# Changing a minibinder against archaeal SRP19

The target is the archaeal signal recognition particle 19 kDa protein (SRP19).

Target sequence: MARREYNDIILWPEYFDSGISRKKGRRVSKELSVTSPSCEDIFNVCRRLSLNPELEKGRAHPSRWYDPKGRVKVMKKFSKSETIIKVAKALSSRKK

Starting binder: GREEIERLARELHRRGREAFRAEVIRHYRERGASPGEVERQVRENLALFDQHFRDEVYDFADEEDPEVIRERAQVVLESGIEYVRRQ

Predicted structure:
């Protein structure tokens, strides 16, 4: 039986954060990254992309286990890598 | 194939988990935590480890080379150990 039956993907703010090294969790180039993205920012982008996001506050990425910034759970519509790139592009084109 | 990568991920998970568990135990024992507090810390930290391993390894397993999977697993382990050592 496959243990990977999840229909969702977890997106951490660290994936998109220009201030985080790739080793500590950044998953996009600095050119696609943004400064200190919040999980709310990611949620809003995911909603615009129709990924059915759910916001999970109080969760911490491994590289920042003492500083829980939350995470966003989305419907798995694309691979995790593709989803990350789509969200990064939408996030970086957004202005605060 | 996919079965081989999933098997690799499970093995890396098992080995990393044991190494991380040992570090949590060592860290809290060295600081005088009671056996009950050590057990609690192990449980809580392993739950976080397992969640992060899913997020960084299993979620990518069907699209990455075995070498990338090994690297991702190592990063989860190293980051967890670093976190515990700062406690």
């Amino acid at each position: 039986m496959a243990r990977r039956e999840y229909n969702d993907i977890i997106l951490w703010p660290e994936y998109f954060d220009s201030g985080i090294s790739r080793k500590k969790g950044r998953r996009v180039s600095k050119e696609l990254s943004v400064t200190s993205p919040s999980c709310e920012d990611i949620f809003n982008v995911c909603r615009r992309l129709s990924l059915n996001p759910e916001l999970e506050k109080g969760r911490a990425h491994p590289s920042r286990w003492y500083d829980p910034k939350g995470r966003v759970k989305v419907m798995k519509k694309f691979s995790k890598s593709e989803t990350i790139i789509k969200v990064a592009k939408a996030l970086s084109s957004r202005k605060k | 194939g996919r079965e081989e990568i999933e098997r690799l991920a499970r093995e890396l998970h098992r080995r990393g988990r044991e190494a991380f568990r040992a570090e949590v135990i060592r860290h809290y024992r060295e600081r005088g935590a009671s056996p009950g507090e050590v057990e609690r810390q192990v449980r809580e930290n392993l739950a976080l480890f397992d969640q992060h391993f899913r997020d960084e390894v299993y979620d990518f397993a069907d699209e990455e080379d075995p070498e990338v999977i090994r690297e991702r697993a190592q990063v989860v382990l190293e980051s967890g150990i670093e976190y515990v050592r700062r406690q």

All structures and binding effects here are computed predictions, not experimental results.

## E63D/R72M/G80E

Q: What does E63D/R72M/G80E do in the binder's loop and helix 3?

A: It is expected to make little difference, so the starting design remains the baseline. Asp63 gains hydrogen bonds to target Ser79 and Ser81, Met72 removes a like-charge pairing with target Arg27, and Glu80 only grazes the target. However, the pose shifts and binder Glu56 loses its salt bridge to Arg27, perhaps offsetting the gains.

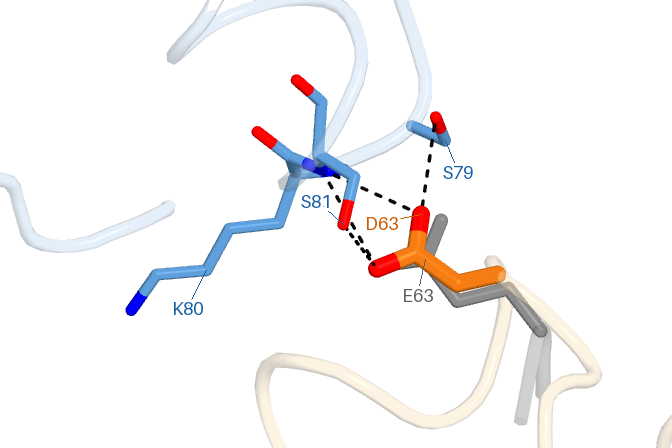
E63D near target Ser79, Lys80 and Ser81, with the old side chain gray, the new one orange and target residues blue. Only one of the repeated predictions is pictured each time, with dashes for its possible hydrogen bonds; some don't hold up in repeat predictions, and the text doesn't count them.

## E6D/H13Y/R86S

Q: How does E6D/H13Y/R86S, in helices 1 and 3, fare?

A: Predicted binding hardly moves, and the baseline stays. Position 6 makes no lasting contact either way. Tyr13 reaches target Met1, while the short Ser86 gives up arginine's hydrogen bond and packing with target Tyr66.

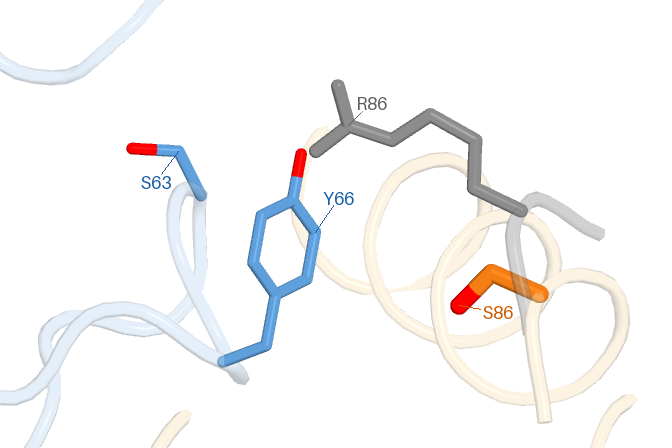
R86S beside target Ser63 and Tyr66.

## F60R

Q: What happens with F60R in helix 2?

A: This change is expected to hurt and is dropped. Phe60 rests against target Lys80 and Ile84, whereas the variant cannot be placed reliably. A positive charge probably suits that lysine and hydrophobic neighbor poorly.

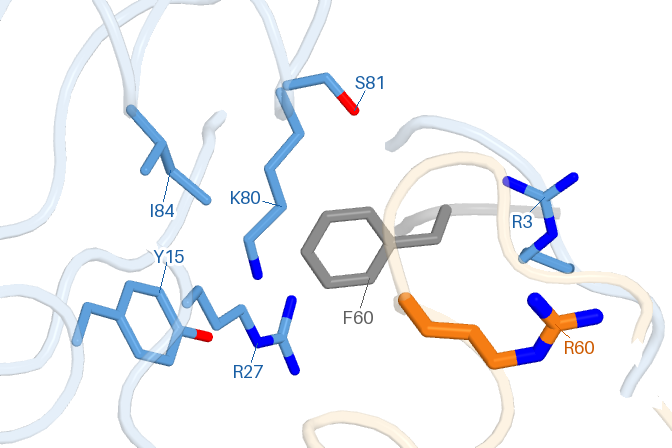
F60R among target Arg3, Tyr15, Arg27, Lys80, Ser81 and Ile84.

## Q51M/R54E

Q: What comes of Q51M/R54E, also in helix 2?

A: The expected effect is about neutral, leaving the baseline in place. Met51 lies against target Arg59, which glutamine only brushed. Glu54 trades a like-charge pairing with target Arg4 for a salt bridge to Arg3, but loses arginine's packing on target Tyr6. Better charge matching brings no clear net gain here.

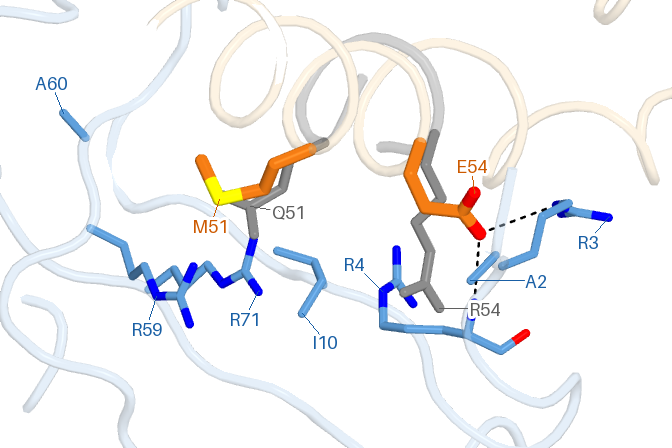
Q51M/R54E near target Arg3, Arg4, Arg59 and Arg71.

## Y58R

Q: How does Y58R in helix 2 affect the design?

A: It is expected to help greatly and becomes the baseline. Tyr58 scarcely meets target Arg3, but Arg58 lies along target Tyr6 and Ile10, forming a salt bridge and a hydrogen bond with the side chain and backbone of target Asp8. Arginine's long stem and charged tip seem to suit this mixed patch. The pose also shifts, and binder Asp55 gains a salt bridge to target Arg59.

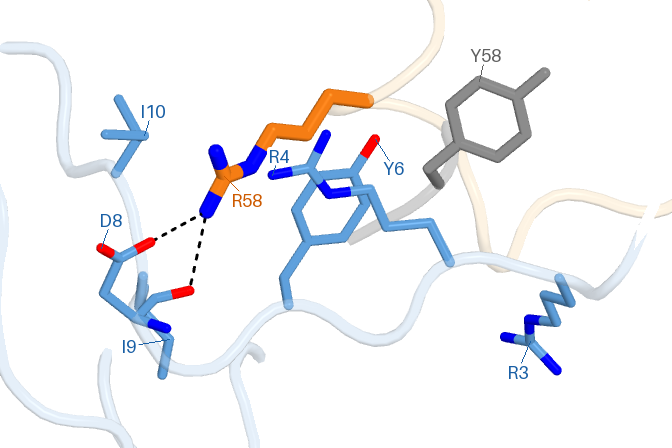
Y58R beside target Tyr6, Asp8, Ile9 and Ile10.

## F20L/H52N/D55Q

Q: Where does F20L/H52N/D55Q, in helices 1 and 2, lead?

A: The variant is expected to hurt considerably and is set aside. Leu20 and Asn52 retain contact with target Trp65, though Asn52 loses target Ala60. Neutral Gln55 forfeits aspartate's salt bridges to target Arg59 and Arg71, a plausible cause that these combined changes cannot isolate. The pose moves too, costing Arg58 some contacts.

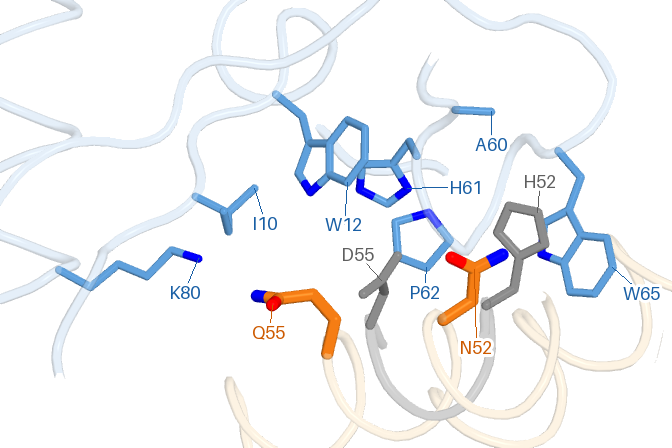
H52N/D55Q near target Ile10, Trp12, Ala60, Pro62 and Trp65.

## L48N/D59S/R72Y

Q: What is the effect of L48N/D59S/R72Y in helices 2 and 3?

A: The expectation is that it hurts badly, so the baseline holds. No dependable pose emerges. Leu48 and Arg72 have little direct contact to lose, but Asp59 hydrogen-bonds to target Tyr15 and forms salt bridges with target Arg27 and Lys80. Serine lacks the charge for those bridges, making it a likely contributor.

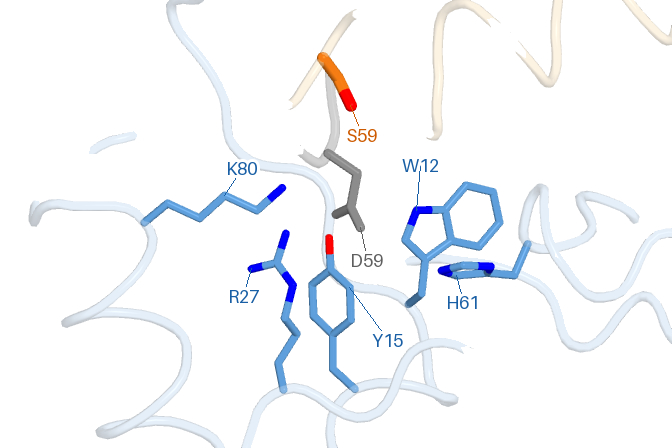
D59S overlaid on the baseline pose, near target Tyr15, Arg27 and Lys80.

## D55Q/E56D/E82N

Q: How does D55Q/E56D/E82N play out across the same helices?

A: This set is expected to hurt severely and is not kept. In the baseline, Glu56 touches target Pro62 and Glu82 touches target Tyr66. Both become shorter, Asp55 again loses its charge, and the binder's placement becomes uncertain. Suspicion of D55Q grows, though it is never tried alone.

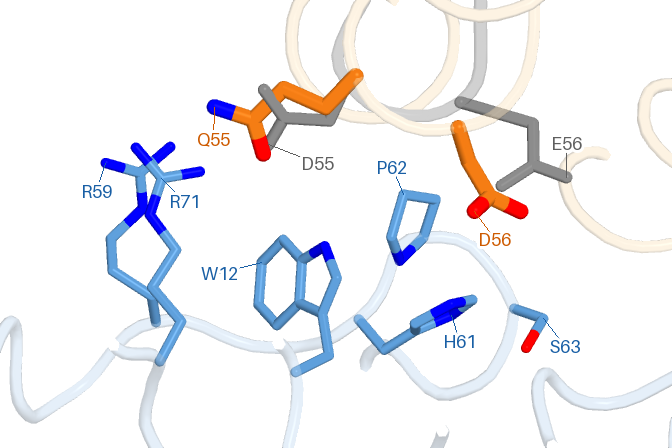
D55Q/E56D overlaid on the baseline pose, near target Trp12, Arg59, Pro62 and Arg71.

## R58G/F60Q/E71D

Q: What follows from R58G/F60Q/E71D in helices 2 and 3?

A: It is expected to hurt greatly and is discarded. The variant has no reliable pose. Glycine removes the side chain that grips target Tyr6, Asp8 and Ile10, and may loosen the helix. Phe60 has no stable target contact in this baseline, while shortening Glu71 could disturb its packing on target Lys23.

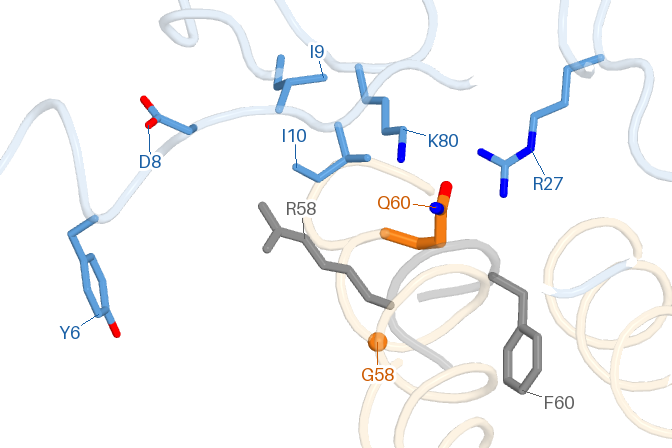
R58G/F60Q near target Tyr6, Asp8, Ile10, Arg27 and Lys80.

## R58I

Q: What does R58I do on its own?

A: Isoleucine is expected to hurt substantially, so arginine stays. Ile58 makes no sustained target contact, and the pose shifts. Hydrophobic bulk alone seems insufficient without the reach and charge to engage target Asp8.

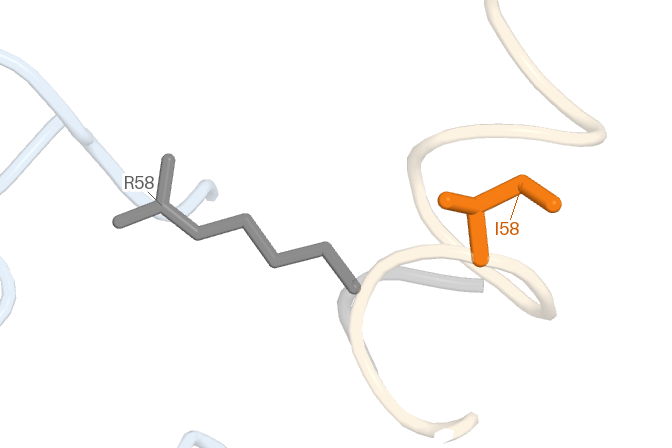
R58I with the baseline binder overlaid on the variant's pose, and no target residue near enough to draw.

## E56R/R86H

Q: How does the design respond to E56R/R86H in helices 2 and 3?

A: The pair is expected to hurt a great deal and is dropped. Glu56 and Arg86 normally lean on target Pro62 and Tyr66, respectively, but the variant finds no convincing placement. Extra positive charge at 56 may be unwelcome on this basic surface, although the two changes cannot be separated.

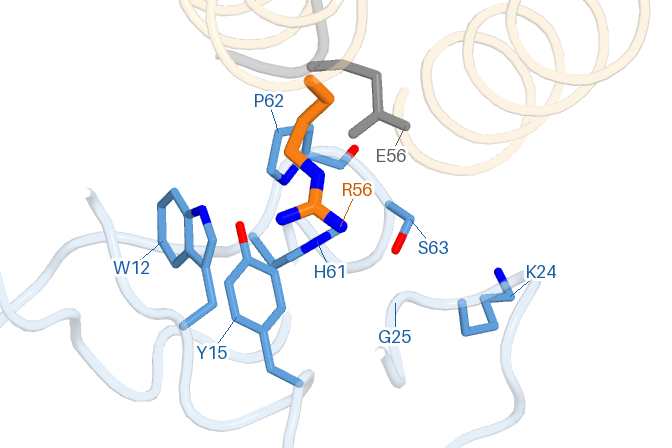
E56R overlaid on the baseline pose, near target Trp12, Lys24, His61 and Pro62.

## F49H/R58E

Q: What about F49H/R58E in helix 2?

A: These changes are expected to hurt markedly, and the baseline stands. His49 preserves phenylalanine's contact with target Trp65, but Glu58 loses all of arginine's steady contacts. Its negative charge would repel target Asp8, consistent with a need for a positive side chain here.

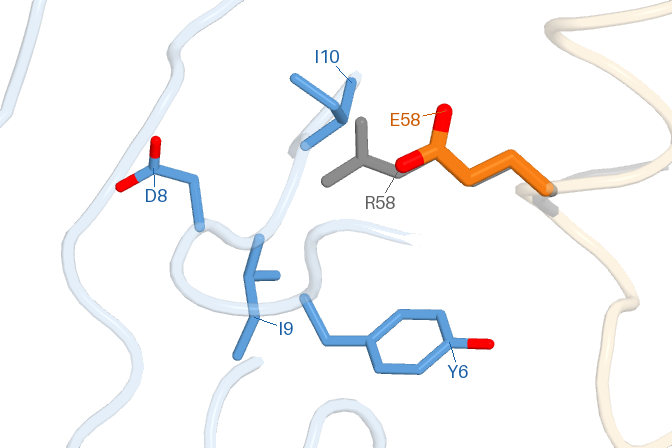
R58E beside target Tyr6, Asp8, Ile9 and Ile10.

## E56V/D59Y/S79W

Q: What results from E56V/D59Y/S79W in helices 2 and 3?

A: The combination is expected to hurt heavily and goes no further. Its pose is unresolved. Valine alters the contact with target Pro62, and tyrosine cannot reproduce Asp59's salt bridges. Little Ser79 hydrogen-bonds to the backbone of target Ser63, Arg64 and Trp65, where tryptophan probably cannot fit.

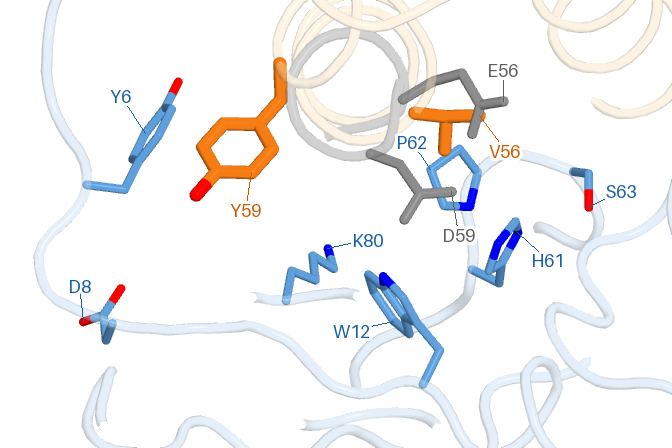
E56V/D59Y overlaid on the baseline pose, near target Trp12, His61, Pro62 and Lys80.

## R2D/F49W/R72K

Q: With one change in each helix, how does R2D/F49W/R72K fare?

A: This variant is expected to help and takes over as the baseline. Asp2 turns a like-charge encounter with target Arg3 into a salt bridge. Trp49 keeps the contact with target Trp65 using a larger ring. Lys72 has no steady partner, ending arginine's unfavorable proximity to target Arg27. Any of the three could contribute.

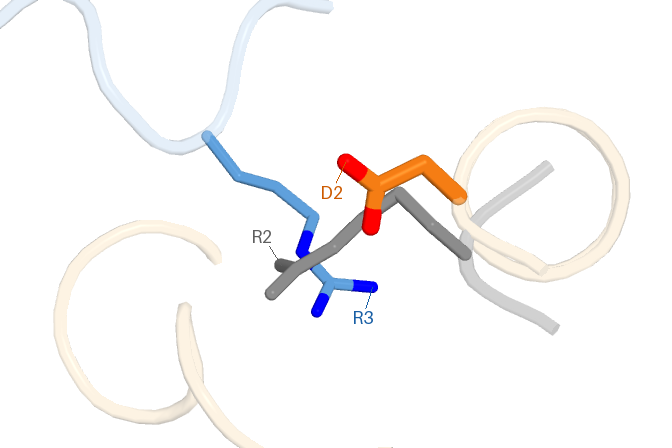
R2D beside target Arg3.

## L48I/V57P/A61V

Q: What does L48I/V57P/A61V do to helix 2 and the following loop?

A: It is expected to hurt sharply and is left behind. In the baseline, Leu48 meets target Trp65, Val57 meets target Met1 and Arg3, and Ala61's backbone hydrogen-bonds to that arginine. The variant cannot be positioned with confidence. Proline may disrupt the helix just before Arg58 and Asp59.

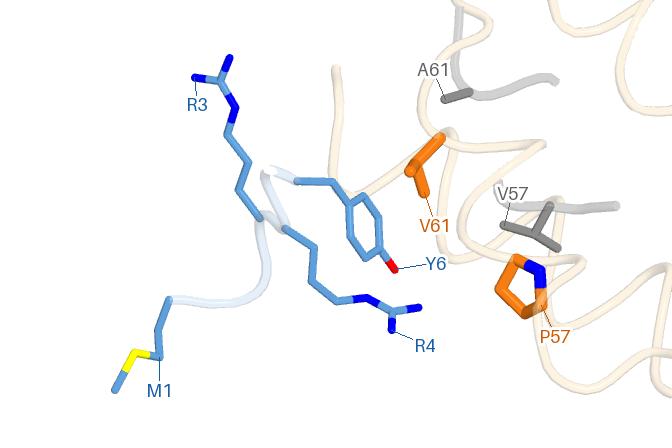
V57P/A61V near target Met1, Arg3, Arg4 and Tyr6.

## E56F/K72R

Q: What happens with E56F/K72R in helices 2 and 3?

A: The pair is expected to help and becomes the baseline. Phe56 touches target Pro62 as glutamate did, but an aromatic ring probably suits proline better. The restored Arg72 now hydrogen-bonds to the backbone of target Arg22 and lies against Lys23, which also gains a salt bridge from binder Glu71. Some contacts with target Arg3 disappear, and neither change can take sole credit.

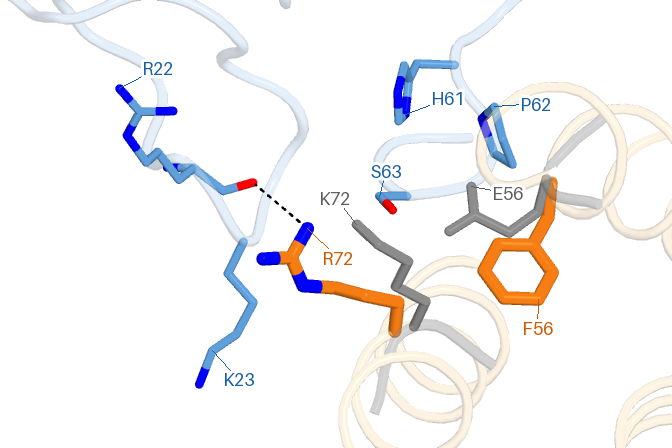
E56F/K72R near target Arg22, Lys23, His61, Pro62 and Ser63.

## R72D/S79I

Q: How does R72D/S79I in helix 3 turn out?

A: It is expected to hurt considerably, so the baseline is retained. No trustworthy pose remains. Aspartate cannot donate arginine's hydrogen bond to the target Arg22 backbone, and bulky isoleucine lacks the hydroxyl that Ser79 offers the target's Ser63–Trp65 backbone.

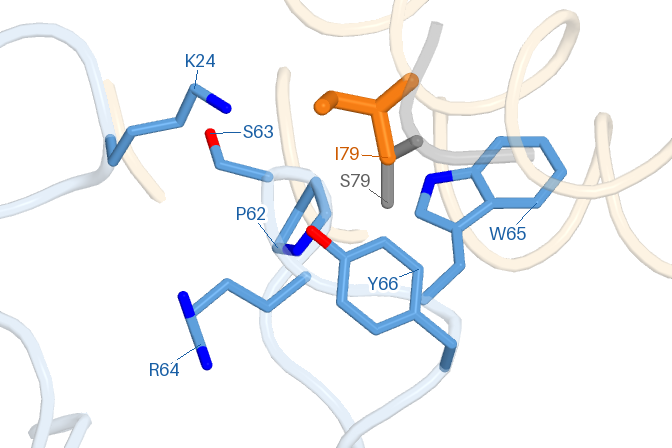
S79I beside target Ser63, Arg64, Trp65 and Tyr66.

## G80E

Q: What does G80E do alone in helix 3?

A: The change is expected to hurt greatly and is not adopted. Glu80 presses against target Trp65, which glycine only skims, while binder Phe20 and Trp49 lose contact with that ring. Glutamate seems to crowd out better partners. Its earlier tolerance, with other changes and a different baseline, suggests that context matters.

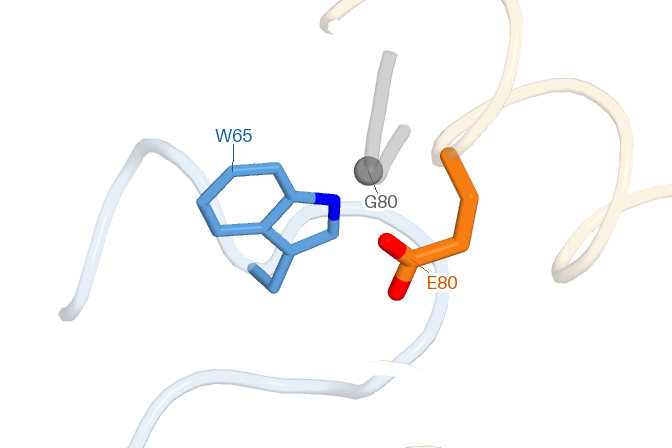
G80E beside target Trp65.

## The resulting design

The best design carries R2D/F49W/E56F/Y58R, with Arg72 restored. It is predicted to bind far better than the start, through a confidently modelled interface.

Final binder: GDEEIERLARELHRRGREAFRAEVIRHYRERGASPGEVERQVRENLALWDQHFRDFVRDFADEEDPEVIRERAQVVLESGIEYVRRQ

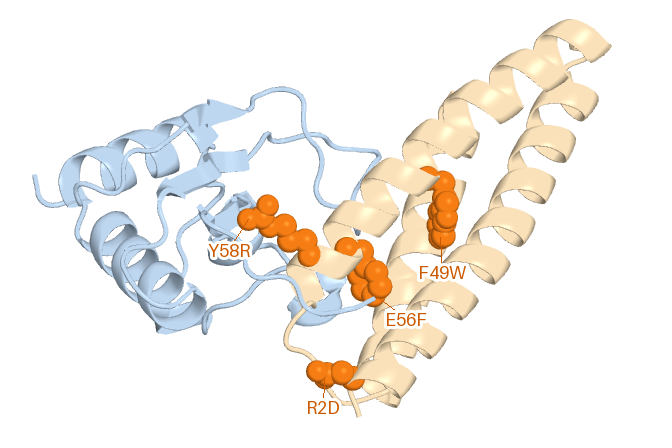
The final complex, with the target pale blue, the binder pale orange and side chains that differ from the start as orange spheres.

## What this target wants

The predictions favor a binder that meets the target with helices 2 and 3. The clearest preference is arginine at binder position 58, reaching across target Tyr6 and Ile10 to Asp8. Grouped changes also point to acidic side chains at 55, for target Arg59 and Arg71, and at 59, for target Arg27 and Lys80.

Target Pro62 and Trp65 appear to favor aromatic and hydrophobic partners, supplied by binder Phe20, Leu48, Trp49, His52, Phe56 and Tyr83. Nearby, the models favor a small hydrogen-bonding serine at 79 and glycine at 80. Binder Glu71 and Arg72 engage target Lys23 and the Arg22 backbone.

The predictions argue against short or acidic residues at 58, neutralizing 55 or 59, proline within helix 2, and bulk at 79 or 80. Arginine at 60 is also disfavored, at least in the starting pose.